# Nanobody variants against a DUF2203 family protein

Target, a DUF2203 family protein from Chloroflexota: MERRQFTLDEANALVPWLEETFQRLANMRREQTDAQSRLDELLEHRGSNGSSSSNETMQQAQGNVDRLARLMEEGFQDILAEGIIVRDVATGLVDFPSQREGREVFLCWIRGEEPIDFWHETNRGFAHRQPL

Starting nanobody (numbered sequentially, not by an antibody scheme): QVQLVESGGGLVQAGGTLKLSCAASGSISGILIMAWYRQAPGKQRELVASITFFLLTDYADSVKGRFTISKDNAENTLYLRMNSLKPEDTAVYYCKAQKRGYPDEYDYWGQGTQVTVSS

Structure prediction before any mutation:
């Protein structure tokens, strides 16, 4: 089944949404890192501490890690559902399948860039981007 | 282009505990899923546990409650803590990284580490 093909205008229309989505993912990743650190500390002591208060705190830390994992996965799946190819989640690097002179190419965008200004061949990557 | 190096296997008595590690290096951007697989002699390689980039976990029914998968994002290291080990857990354990990205939409495998559980 052929994948969605974007015009430049269609892809540019999604850039503000991608910026917002990657910002939301980055915020949740920071929050999850904090929750994971708390869980790691608690797990290092679980064999020597059986108090009800300690167990409840560990369950809350684990619950936060799991909740954020599900929310971030949902946000990531929203990007994929548009037909956007995510190359690097951490940097916010994506490709949009597009047509150029009768062949498929990728419109290339990375978080922080203004409107989409670059493309590359489907067998190449970010380092070989060309101006539109 | 991704190298995976497992460690922490060995011989342990039933009921014992082991912690496996898998260090990832190379072009690790774009890895979305890491997993542990195992293969006992004469059997097919099977999924044990997986973890996504966002730390969402999944486990085979045979290990739920006994094994814990985790990942250290700062060190790019995957772990498997195995408690209450049984002789049927005896296998070579493999680390897998699943990369989603052009051009490297391939699975990467480690060399494996042997876990032997004696009765």
């Amino acid at each position: 089944m052929e994948r969605r093909q974007f015009t430049l205008d269609e892809a540019n229309a999604l850039v503000p949404w991608l910026e917002e989505t990657f910002q939301r993912l980055a915020n949740m990743r920071r929050e999850q890192t904090d929750a994971q650190s708390r869980l790691d500390e608690l797990l290092e002591h679980r064999g020597s501490n059986g108090s009800s208060s300690s167990n409840e705190t560990m369950q809350q830390a684990q619950g936060n890690v799991d909740r954020l994992a599900r929310l971030m996965e949902e946000g990531f799946q929203d990007i994929l559902a548009e037909g956007i190819i995510v190359r690097d989640v951490a940097t916010g690097l994506v490709d949009f399948p597009s047509q150029r002179e009768g062949r498929e190419v990728f419109l290339c965008w990375i978080r922080g860039e203004e409107p989409i200004d670059f493309w590359h061949e489907t067998n190449r990557g970010f380092a070989h981007r060309q101006p539109l | 282009q991704v190298q995976l190096v497992e460690s922490g296997g060995g011989l342990v008595q039933a009921g014992g505990t082991l912690k496996l590690s898998c260090a990832a290096s190379g072009s690790i951007s774009g890895i979305l899923i890491m997993a542990w697989y195992r293969q006992a002699p004469g059997k097919q390689r099977e999924l044990v546990a997986s973890i996504t980039f966002f730390l969402l976990t999944d486990y085979a029914d045979s290990v739920k409650g006994r094994f814990t998968i985790s990942k250290d994002n700062a060190e790019n290291t995957l772990y498997l803590r195995m408690n209450s080990l049984k002789p049927e857990d005896t296998a070579v354990y493999y680390c897998k990284a699943q990369k989603r990205g052009y051009p490297d939409e391939y699975d990467y495998w480690g060399q494996g580490t042997q876990v032997t559980v004696s009765s």

All structures and binding effects here are computed estimates that only experiments could confirm.

1. G30N+Q98L+R100L. In the starting binder, Gly30 (CDR1) grazes target Arg87; in CDR3, Gln98 makes no lasting contact and Arg100 grazes target Val86. The edits are predicted to leave the binder gripping the target more tightly. Asn30 meets target Asp88, Leu100 lies against Val86 and Arg87, and Leu98 stays clear. Binder Tyr102 also reaches target Gly125, and Pro103 gains a backbone hydrogen bond to Arg87. CDR3 seems better seated, though no edit is isolated. This variant becomes the parent, the design that later variants are built on and compared with until it is replaced.

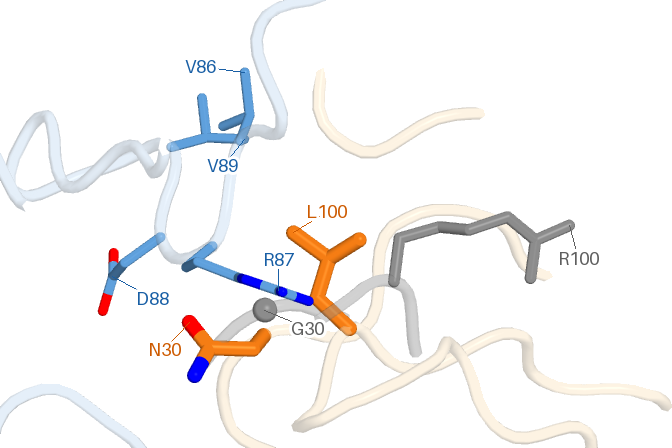
R100L and G30N near target Val86, Arg87 and Asp88, with old side chains gray, new ones orange and target residues blue. Each close-up shows one of several predicted models, with close polar atoms joined by dashes; only those that persist from model to model count as bonds in the text.

2. L100V+Y102A+P103N. In the parent, Leu100 covers target Val86 and Arg87, Tyr102 touches Arg87, His120, Arg124 and Gly125, and Pro103 bonds to Arg87. Carrying these edits, the binder is impaired in predicted binding. Val100 and Ala102 keep only glancing contacts, and Asn103 has none that persists. Together they probably strip too much contact from CDR3.

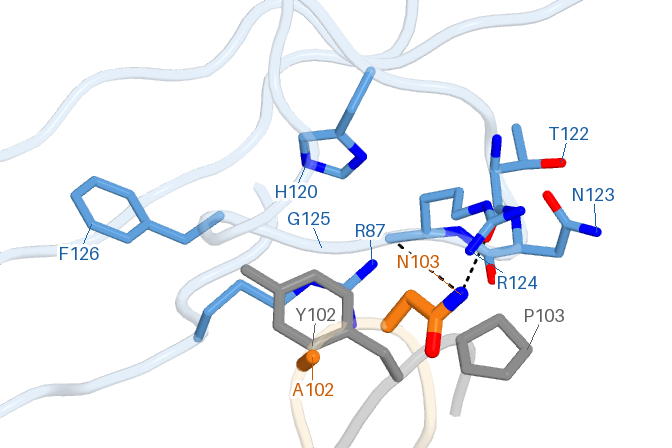
Y102A and P103N near target Arg87, His120 and Arg124.

3. L100N+Y102F. Both original side chains lean on target Arg87. The variant behaves in the model as a severely compromised binder. Asn100 hydrogen-bonds to the backbone of target Val86, and Phe102 retains only Arg87. Binder Gly101 and Pro103 lose their backbone bonds to Arg87, and Leu32 leaves target Phe76. One new polar bond apparently cannot repay these losses.

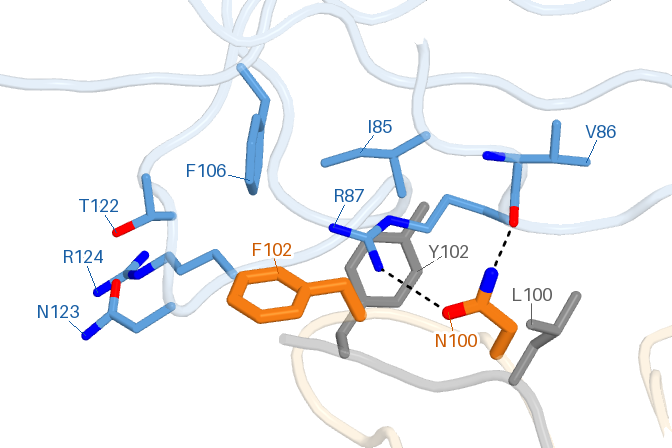
Y102F and L100N near target Val86, Arg87 and Arg124.

4. L100R. This reverts the leucine lying against target Val86 and Arg87. The result is likely a poorer binder than the parent, by prediction. Arg100 touches only Arg87, and the Pro103 bond and the Leu32 contact with target Phe76 disappear. Binder Thr52 gains a hydrogen bond to target Glu73 and Phe54 reaches Leu25, without making up the difference. Leucine probably suits nonpolar Val86 better and avoids placing a positive charge beside Arg87.

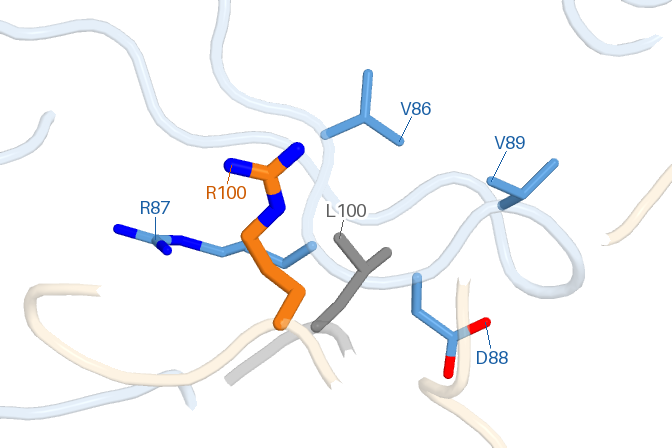
L100R beside target Val86 and Arg87.

5. D104G. Asp104 in CDR3 only brushes target Arg87. With this edit, predicted affinity holds. Gly104 brushes the same residue, suggesting that the acid contributes no important salt bridge. The parent keeps Asp104.

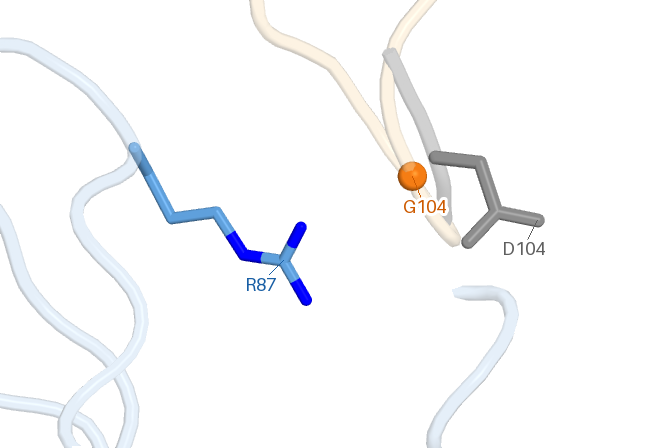
D104G beside target Arg87.

6. L55G. Leu55 in CDR2 rests on Gln32 in a target helix. The edit probably leaves the modelled binder attached about as tightly. Gly55 merely skims target Ala69, so the leucine contact appears dispensable. The parent is unchanged.

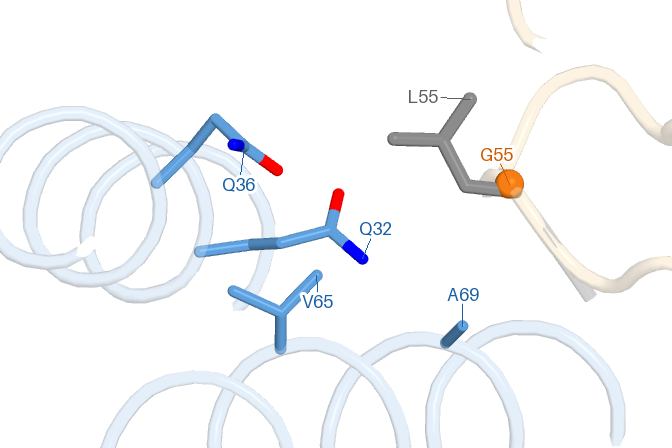
L55G near target Gln32 and Ala69.

7. L56M+P103Y. Binder Leu56 sits against the target's helical Ala69 and Glu73, while Pro103 bonds to Arg87. With both edits, the binder is greatly impaired in computed binding. Met56 keeps its neighbors and adds Arg70, but Tyr103 makes no lasting contact and Tyr102 loses target Arg124. The lost contacts are in CDR3, hinting that proline's rigid ring shapes that loop, although methionine is not ruled out.

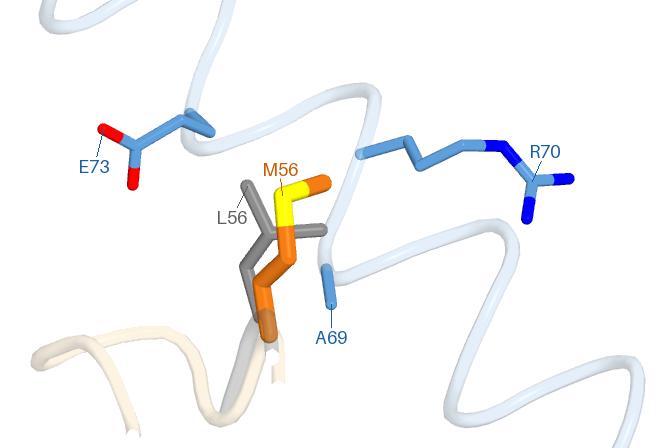
L56M against target Ala69, Arg70 and Glu73.

8. F54P+G101I+P103L. Phe54 in CDR2 nestles among target Arg29, Met72, Glu73, Phe76 and Val89, and its backbone bonds to Gln32. Gly101 and Pro103 make backbone bonds to target Arg87. This variant is predicted to be a badly compromised binder. No reliable placement on the target emerges. Removing the ring and altering the CDR3 backbone could each contribute.

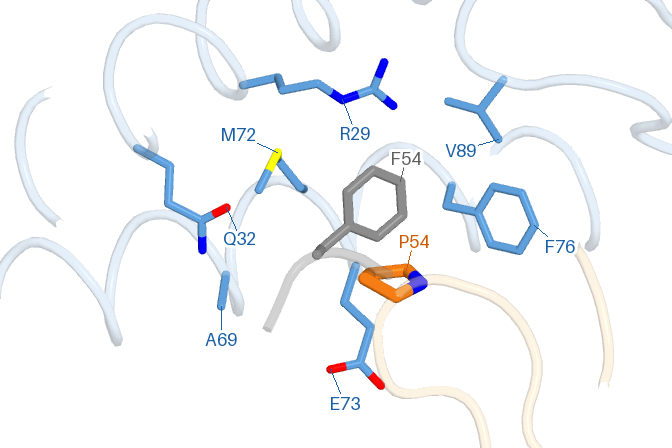
F54P among target Arg29, Met72, Phe76 and Val89.

9. N30G+G101V. Binder Asn30 touches target Asp88, and Gly101 bonds to Arg87. The predicted result is a far poorer binder than the parent, with no dependable bound arrangement. The starting design binds in the model with Gly30, so suspicion falls on Val101, whose branched side chain may not fit a loop shaped around glycine.

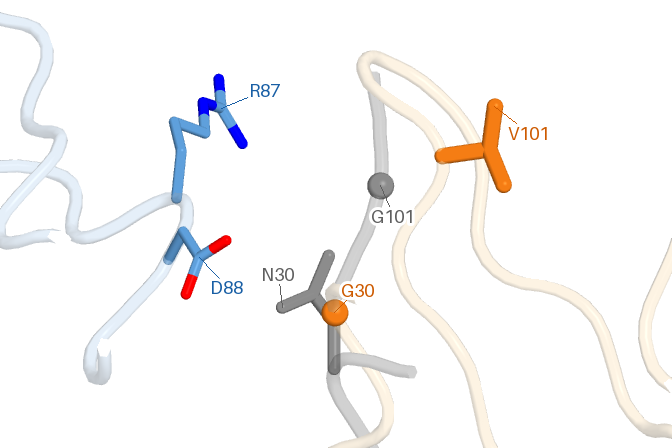
N30G and G101V near target Arg87 and Asp88.

10. L32E+F54I. Binder Leu32 (CDR1) and Phe54 both touch target Phe76. As a result of these edits, computed affinity drops sharply. The model cannot settle on a complex. Adding a charge and removing an aromatic ring plausibly both work against this largely nonpolar patch.

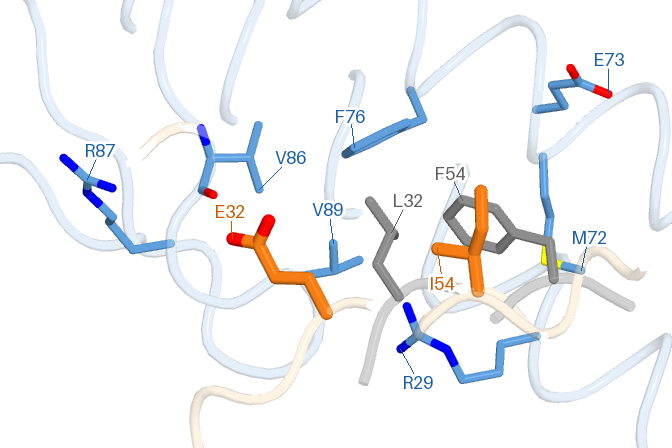
F54I and L32E near target Met72, Glu73 and Phe76.

11. F54A+L100D. Binder Phe54 lies against the target's helices and Leu100 against its Val86–Arg87 strand. The edits are expected to leave the binder holding on far less tightly. Its position on the target becomes uncertain, perhaps because two hydrophobic anchors go at once.

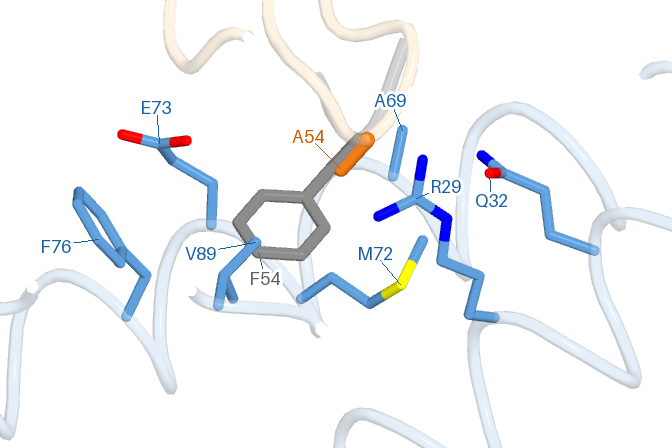
F54A among target Met72, Glu73, Phe76 and Val89.

12. N30R+L32F+T52I. Binder Asn30 meets target Asp88, Leu32 meets Phe76, and Thr52 (CDR2) grazes Glu73. Carrying these edits, the binder is heavily impaired in predicted binding. No trustworthy complex forms. All three replacements are larger, so crowding is possible, but there are no contacts to explain the result.

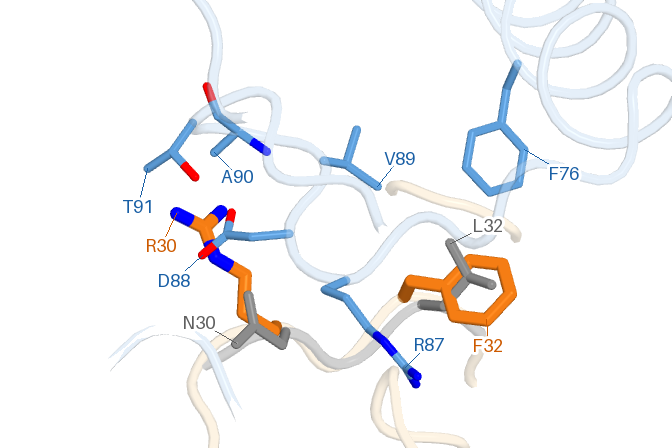
N30R and L32F, with the variant laid onto the parent's pose, near target Phe76 and Asp88.

13. L100F+G101N. Binder Leu100 touches target Val86 and Arg87, and Gly101 bonds to Arg87. The modelled variant is a seriously compromised binder. Phe100 only skims Val86, Asn101 makes no lasting contact, Pro103 loses its bond, and Tyr102 leaves target Arg124 and Gly125. The added bulk may displace CDR3 from the strand.

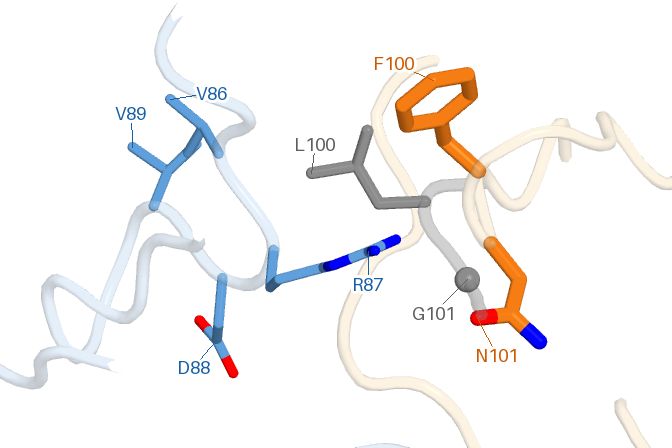
L100F and G101N beside target Val86 and Arg87.

14. F53Y. Phe53 in CDR2 lies against target Arg29 and Val89. The edit likely gives a better binder than the parent, according to the prediction. Tyr53 keeps both contacts and gains a backbone hydrogen bond to Arg29, while binder Asn30 now hydrogen-bonds to target Asp88. The gain may come from slightly different seating with the aromatic contact intact. This variant becomes the parent.

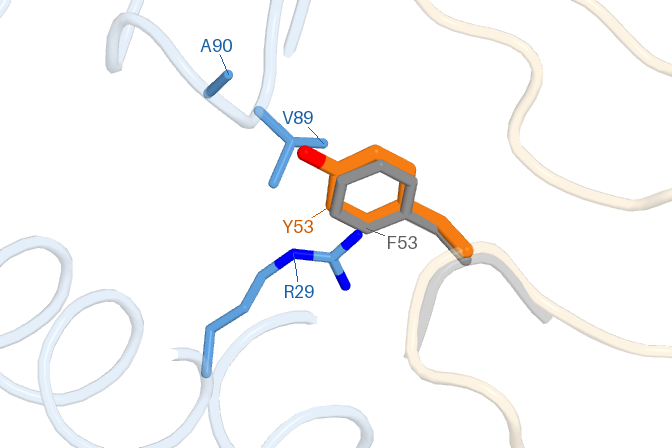
F53Y beside target Arg29 and Val89.

15. Y102D. Binder Tyr102 touches target Arg87, His120, Arg124 and Gly125. After the edit, expected affinity is about level. Asp102 retains Arg87 and Gly125 and hydrogen-bonds to the backbone of Phe126, but sits near the like-charged target Asp95. Binder Pro103 picks up target Asn123 and Arg124, while Gly101 loses its bond. Gains and losses seem to cancel, so the ring is not essential. The parent keeps Tyr102.

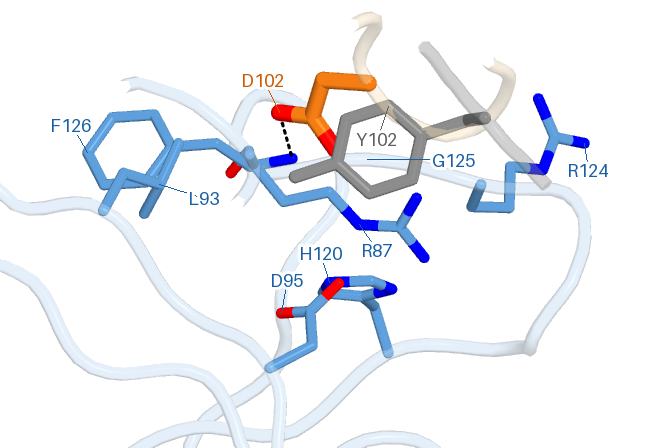
Y102D near target Arg87, Asp95, Gly125 and Phe126.

16. F54V. Binder Phe54 contacts target Met72, Glu73, Phe76 and Val89, with its backbone bonded to Gln32. This edit probably leaves the binder far weaker, as modelled. No convincing complex remains. Valine is hydrophobic but presumably too short to span this patch, and this single edit suggests that losing Phe54 could suffice to explain variants 8, 10 and 11.

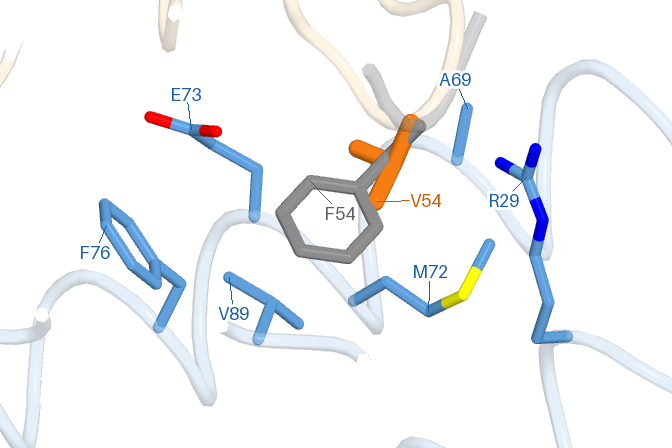
F54V among target Met72, Glu73, Phe76 and Val89.

17. F54Y+L55F. Binder Phe54 occupies that same patch, and Leu55 rests on target Gln32. With these edits, the binder's computed binding is strongly impaired. Tyr54 keeps Met72, Phe76 and the Gln32 bond, but trades Glu73 and Val89 for Leu25. Phe55 still touches Gln32. The hydroxyl may fit poorly in nonpolar surroundings, though the bulk of Phe55 could also matter.

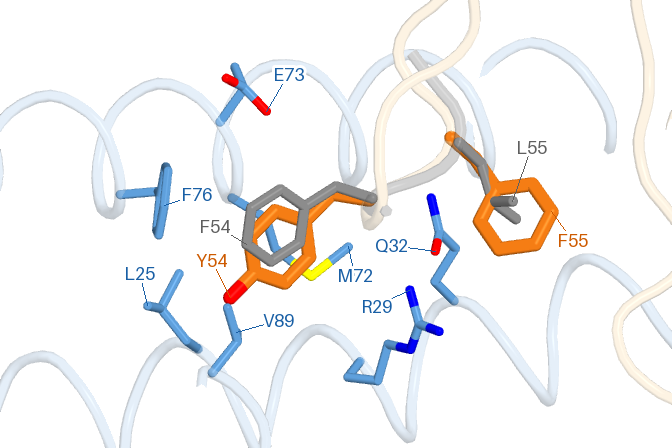
F54Y and L55F near target Leu25, Gln32, Met72 and Phe76.

18. T57K+E105P. Neither Thr57 in CDR2 nor Glu105 in CDR3 makes lasting contact with the target. The variant behaves as an improved binder in the prediction. Lys57 and Pro105 also stay clear, so contacts do not explain the gain; a stiffer CDR3 or a more positive net charge might. Both edits are kept.

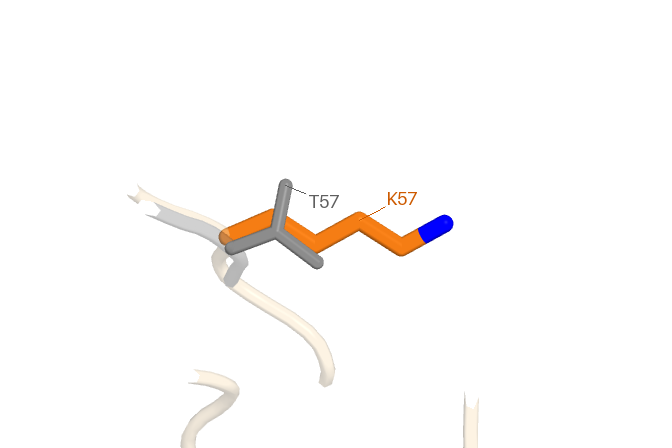
T57K, with no target residue close enough to be drawn.

Variant 18 is the best design overall. It carries G30N+F53Y+T57K+Q98L+R100L+E105P and is predicted to bind far better than the start, with a confidently modelled interface.

Final nanobody: QVQLVESGGGLVQAGGTLKLSCAASGSISNILIMAWYRQAPGKQRELVASITYFLLKDYADSVKGRFTISKDNAENTLYLRMNSLKPEDTAVYYCKALKLGYPDPYDYWGQGTQVTVSS

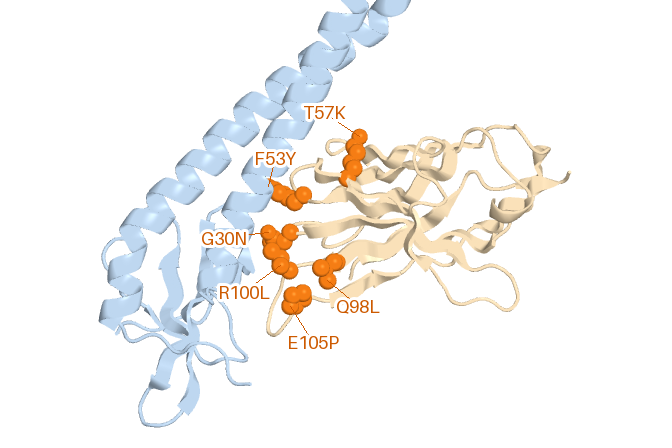
The final complex, with the target pale blue, the binder pale orange and side chains that differ from the start as orange spheres.

The predictions favor a binder that holds two parts of this target. On the helical side, binder position 54 wants phenylalanine against target Met72, Phe76 and Val89. Around it, tyrosine beats phenylalanine at 53 beside target Arg29, Leu32 touches Phe76, and Thr52 and Leu56 meet Glu73. Along the target's Val86–Asp88 strand, the favored arrangement is a medium-sized nonpolar leucine at binder position 100, Gly101 and Pro103 with backbone bonds to Arg87, and Asn30 hydrogen-bonded to Asp88.

There is room for glycine at binder position 55 or 104, or aspartate at 102. The predictions argue against shrinking Phe54 or putting arginine at 100. Replacing Leu32, Gly101 or Pro103 also looks risky, although these are only ever changed alongside other residues.